Side-chain swaps in a nanobody against ribosomal protein bS6

The target was small ribosomal subunit protein bS6 from Candidatus Saccharibacteria: MEYELTVLIHPDLESDLEKPLTKVRELIKSTGGTIKNEDVWGKKKLAYRIKKEDFAVYVCFEVELPADAPLKISNTLNITDEVLRYLLVKVDEKERKALAAAKKNAGEDSEEE

The starting binder was a nanobody: EVQLVESGGGVVQPGGSLRLSCAASGSIFRIFDSAWYRQAPGKQRELVALIDADGSTKSADSVKGRFTISRVNAKDTVYLQMNSLRPEDTALYYCYMEIIGSRRAHDYWGQGTLVTVSS

The target site spanned strands bearing Glu4, Thr6, Leu8, Trp41, Lys44, Tyr58, Arg85 and Leu87, a loop with Ala47 and Tyr48, and a helical stretch including Leu99 and Lys103. Numbering runs sequentially along each chain, with no antibody scheme. All structures and changes in binding described here were predicted, and none was measured. The starting nanobody, which served as the first lead, could not be placed reliably on the target.

The A105G mutant, in CDR3, ranked worse. Glycine removes a methyl group and loosens the backbone, which may have been costly, but neither design had a dependable pose in which to check.

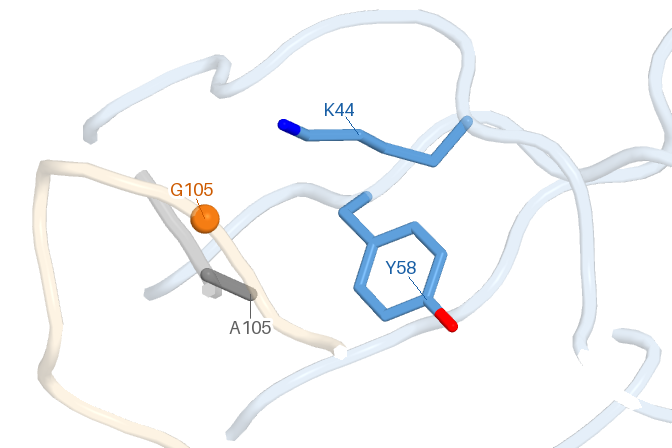
A105G beside target Lys44 and Tyr58, with the old side chain gray, the new one orange and target residues blue. In every panel, a dashed line is a polar contact in that particular model; a bond that most other predictions lack is treated as absent in the text.

D107Q also ranked worse. This CDR3 swap replaced a negative charge with a longer, neutral amide. The binder's placement stayed uncertain, so no particular contact could be blamed.

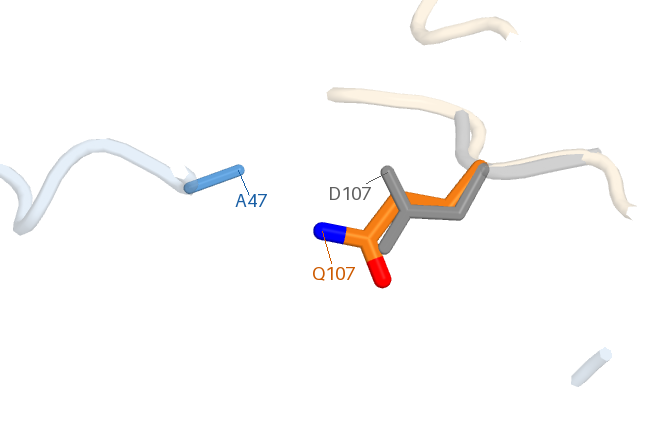
D107Q near target Ala47, with the old binder laid onto the new pose.

I28M+D33E, both in CDR1, ranked about level with the current lead and was not kept. Contacts could now be read: binder Met28 grazed target Glu95, while binder Glu33 lay against target Tyr48 and formed a salt bridge with Arg85. A plausible charge pair had appeared without any overall gain.

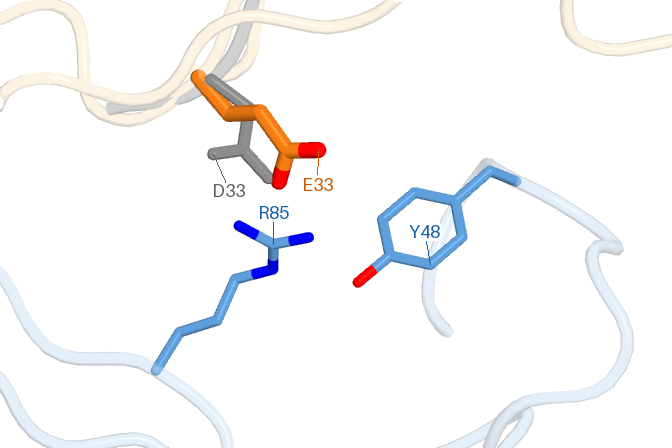
D33E with target Tyr48 and Arg85, the old binder laid onto the new pose.

With R104L in CDR3, the design ranked worse. A flexible, positive side chain became a branched hydrocarbon, but without a settled pose the cause remained unknown.

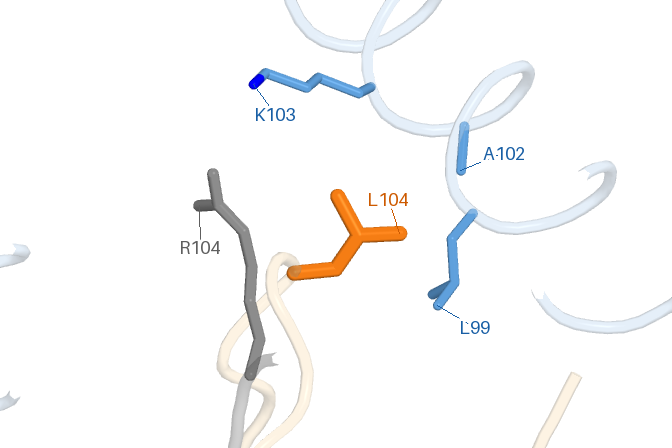
R104L near target Leu99, Ala102 and Lys103, with the old binder laid onto the new pose.

E98W ranked worse as well. It put a bulky indole in place of a CDR3 carboxylate, changing size and charge together, and the binder still had no clear position.

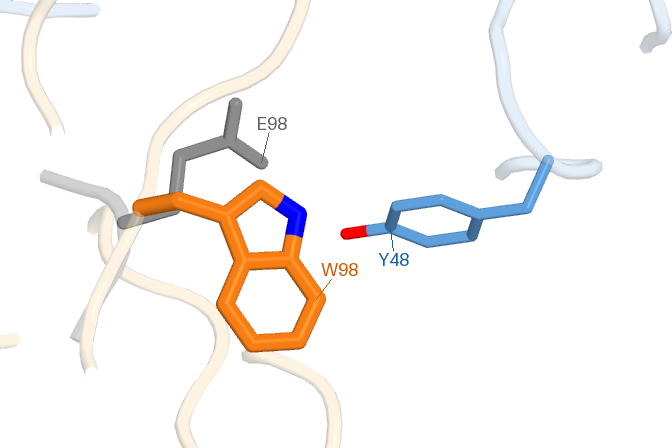
E98W near target Tyr48, with the old binder laid onto the new pose.

A worse ranking followed F32T+R104N. Small polar residues replaced an aromatic ring in CDR1 and a charge in CDR3. No trustworthy contacts emerged, and the two effects could not be separated.

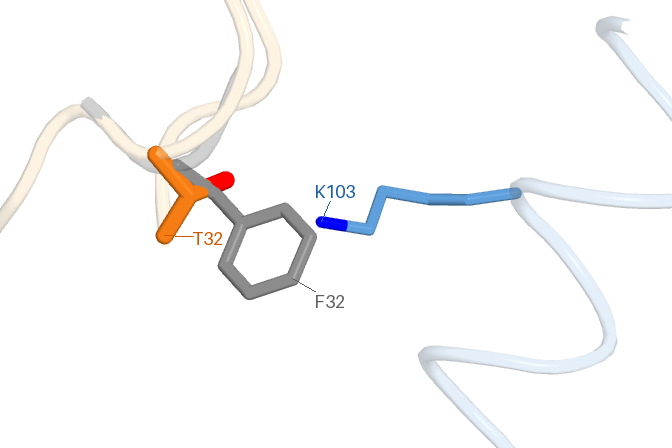
F32T near target Lys103, with the old binder laid onto the new pose.

The E98Q mutant ranked worse. Glutamine keeps nearly the shape of glutamate while dropping its charge, which suggested that the charge mattered at this CDR3 position, although the pose remained unresolved.

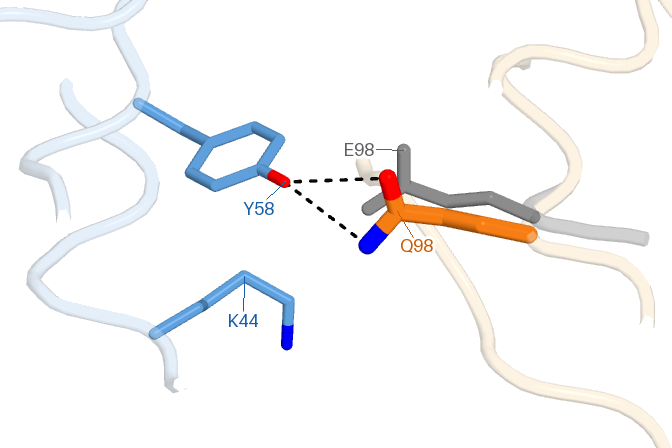
E98Q with target Lys44 and Tyr58.

F32E ranked worse than the current lead. Again there was no firm placement, but losing a hydrophobic CDR1 side chain, as with the earlier threonine, may have been unhelpful.

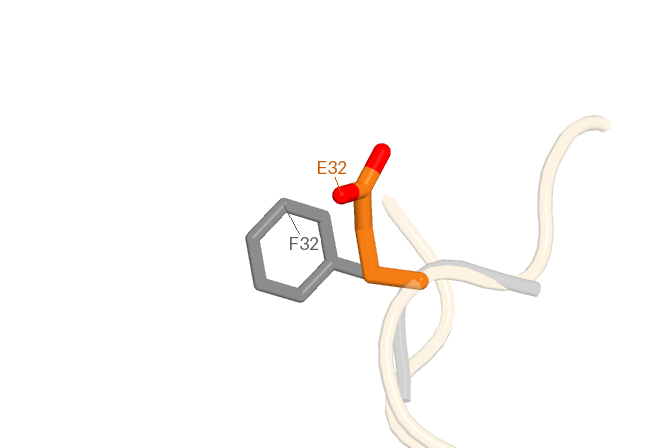
F32E with the old binder laid onto the new pose and no target residue close enough to draw.

D33V ranked better and became the current lead. The nanobody now had a defined pose, in which its CDR1 Val33 only brushed target Arg85. So light a contact did not explain the gain. Valine may have been easier to shield from water than aspartate, or may have steadied the loop.

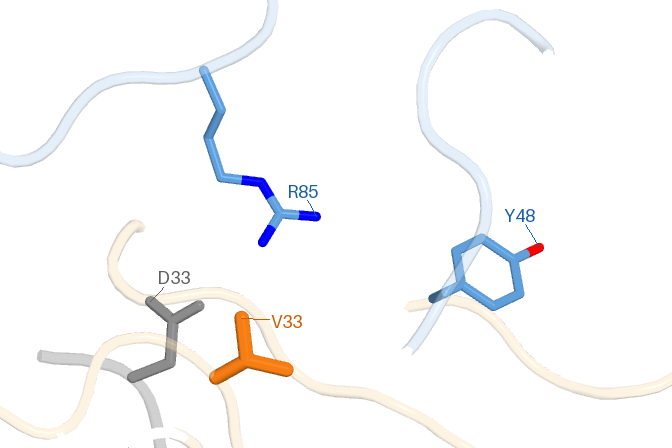
D33V with target Tyr48 and Arg85.

H106Y left the ranking essentially unchanged and was set aside. In CDR3, His106 had no consistent partner, whereas tyrosine rested against target Ser110. That residue lies near the acidic end of the chain, which may be too mobile to reward an added contact.

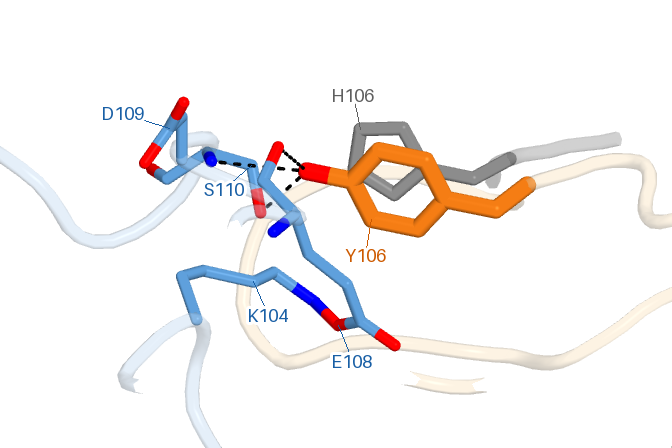
H106Y with target Lys104, Glu108, Asp109 and Ser110.

S27A made no real difference either, and Ser27 stayed. This CDR1 serine had skimmed target Ala102, while alanine made no lasting contact. Binder Ala53 also lost touch with target Leu87, so both contacts seemed dispensable.

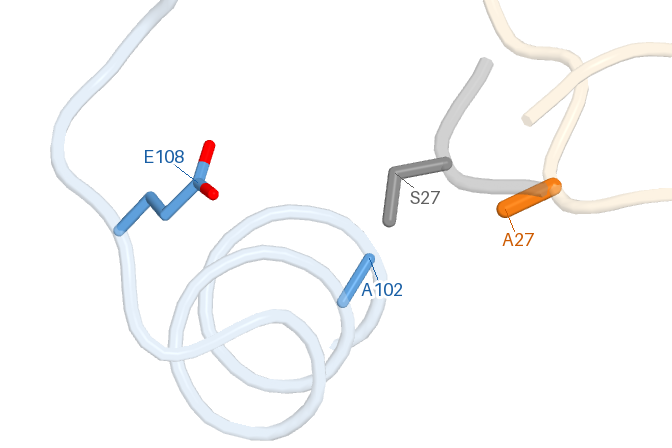
S27A with target Ala102 and Glu108.

F29Y+D107Y ranked far worse. In the current lead, CDR1 Phe29 leaned on target Leu99 and CDR3 Asp107 formed a salt bridge with target Lys44. The mutant had no reliable pose. Losing the charge pair would fit the earlier D107Q result, though a new hydroxyl near the leucine could also have hurt.

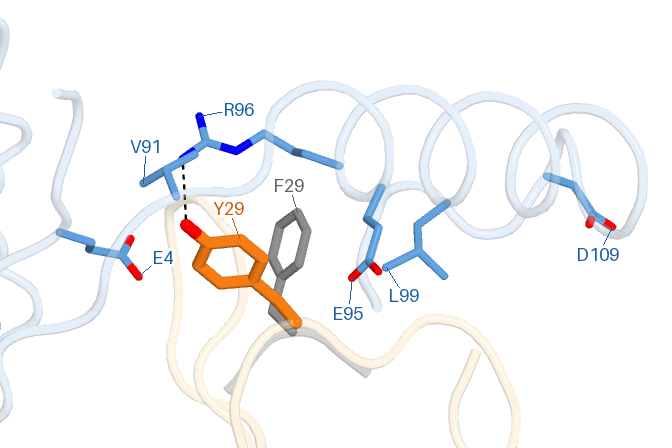
F29Y with target residues including Glu4, Val91, Glu95 and Leu99.

The ranking was also far worse for D52E+E98L. CDR2 Asp52 had paired with target Arg85, while CDR3 Glu98 had a salt bridge to target Lys44 and lay against Tyr58, hydrogen bonding to it. The mutant could not be placed with confidence. Leucine can make neither polar bond, a likely cause, but the longer acid at position 52 was not tested alone.

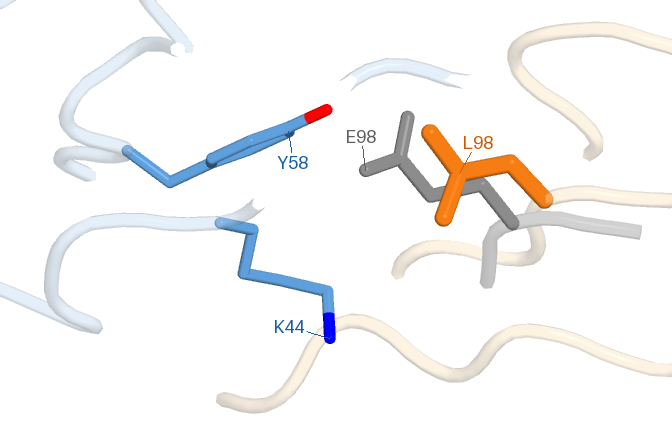
E98L with target Lys44 and Tyr58.

F32L+I100L ranked better, and both swaps were carried forward. In CDR1, Leu32 kept the phenylalanine's contacts with target Leu8, Arg85 and Leu87 but gave up Tyr86. In CDR3, Ile100 had touched only target Trp41, whereas Leu100 also reached Thr6, Tyr58 and Leu87. Binder Ala53 lost its contact with target Leu87. The leucines probably fitted this largely hydrophobic strand surface more closely, but neither could be credited alone.

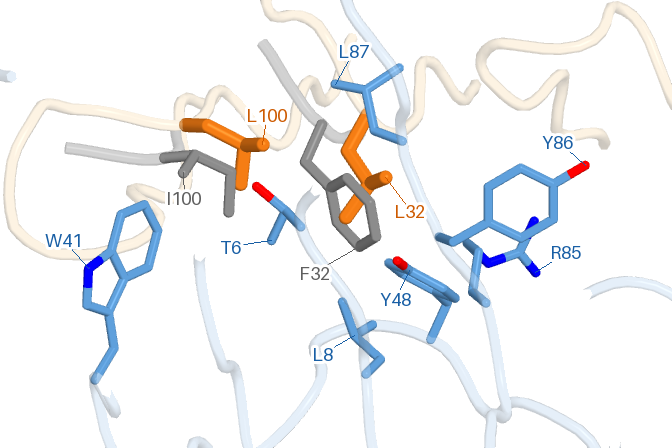
F32L+I100L with target Thr6, Leu8, Trp41, Tyr48, Arg85, Tyr86 and Leu87.

E98W, tried on this new lead, ranked far worse. Binder Glu98 had bridged to target Lys44, and had nestled against Tyr48 and Tyr58 with a hydrogen bond to each. With tryptophan the pose became uncertain. Together with the glutamine result, this pointed to a need for a carboxylate that aromatic bulk could not meet.

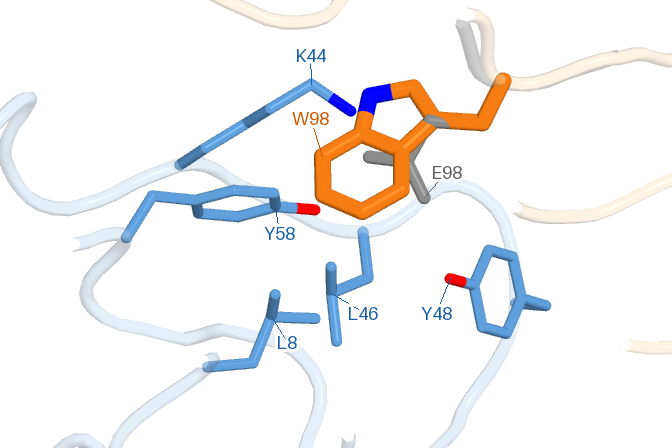
E98W laid onto the earlier design's pose, with target residues including Lys44, Tyr48 and Tyr58.

The L50P mutant ranked better and took over as the current lead. At this CDR2 position leucine had no stable contact, but proline sat against target Tyr48, as binder Leu47 now did too. Proline rings often stack well on aromatic side chains, which may explain the gain. It came despite binder Tyr96 leaving Tyr48 and binder Asp52 losing its contact and salt bridge with target Arg85.

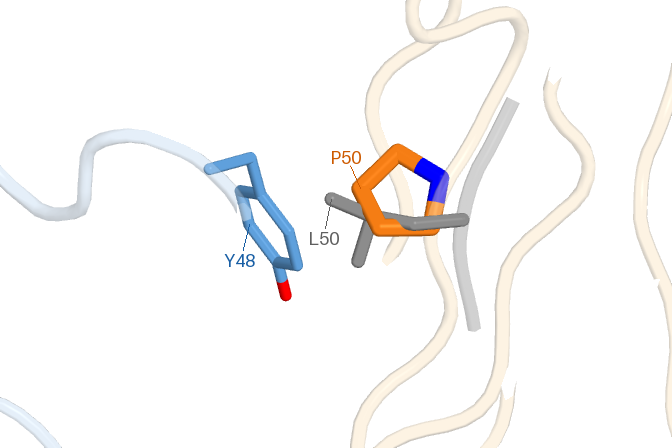
L50P with target Tyr48.

V33D+E98L ranked far worse. Binder Val33 had by now settled against target Tyr48 and Arg85, and Glu98 still held Lys44 and Tyr58. The mutant lost its defined pose. It reversed a helpful swap and removed an acid that had resisted replacement, so either change or both could have been responsible.

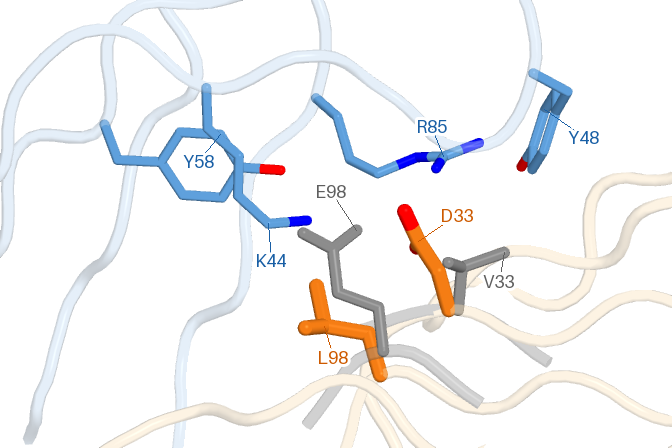
V33D+E98L laid onto the earlier design's pose, with target Lys44, Tyr48, Tyr58 and Arg85.

For R30G+P50R, the ranking was far worse, and the mutant had no dependable placement. CDR1 Arg30 had formed a salt bridge with target Glu4 and lain along Val89 and Leu99, none of which glycine can do. Arginine at position 50 also replaced the compact ring beside target Tyr48. How the damage divided between them was unknown.

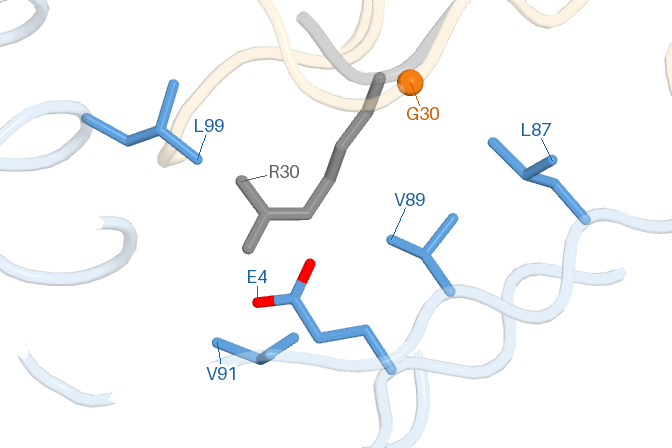
R30G laid onto the earlier design's pose, with target Glu4, Leu87, Val89, Val91 and Leu99.

The best design overall carried F32L+D33V+L50P+I100L, ranked far better than the start and had a confidently predicted interface. Its sequence was: EVQLVESGGGVVQPGGSLRLSCAASGSIFRILVSAWYRQAPGKQRELVAPIDADGSTKSADSVKGRFTISRVNAKDTVYLQMNSLRPEDTALYYCYMEILGSRRAHDYWGQGTLVTVSS

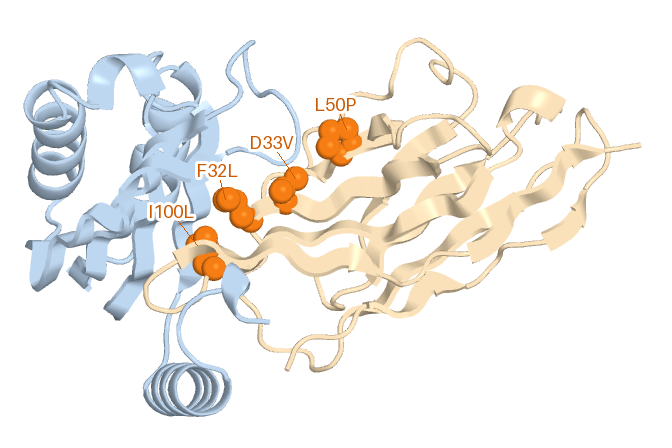
The final complex, with the target pale blue, the binder pale orange and side chains that differ from the start as orange spheres.

For this target, the predictions favored a hydrophobic center with charge pairs around it. On the binder, that meant leucines at positions 32 and 100, together covering target Thr6, Leu8, Trp41, Arg85 and Leu87. It also meant compact nonpolar residues, Val33 and Pro50, against target Tyr48, supported by framework Leu47. Framework Tyr37 added a hydrogen bond to the backbone of target Ala47.

The clearest preference was for glutamate at binder position 98, serving target Lys44 and Tyr58. Binder Asp107 gave Lys44 a second acidic partner, and Ala105 lay against Lys44 and Tyr58. Binder Arg30 suited target Glu4 and its hydrophobic neighbors, though it was never changed alone.

The predictions argued against neutralizing binder positions 98 or 107, putting a polar residue at 32, returning to aspartate at 33 or trimming 105 to glycine. Mutants lacking Arg104 also ranked worse, for reasons the contacts did not reveal. A salt bridge to target Arg85 appeared optional, and an extra contact with the target's acidic tail brought no predicted gain in binding.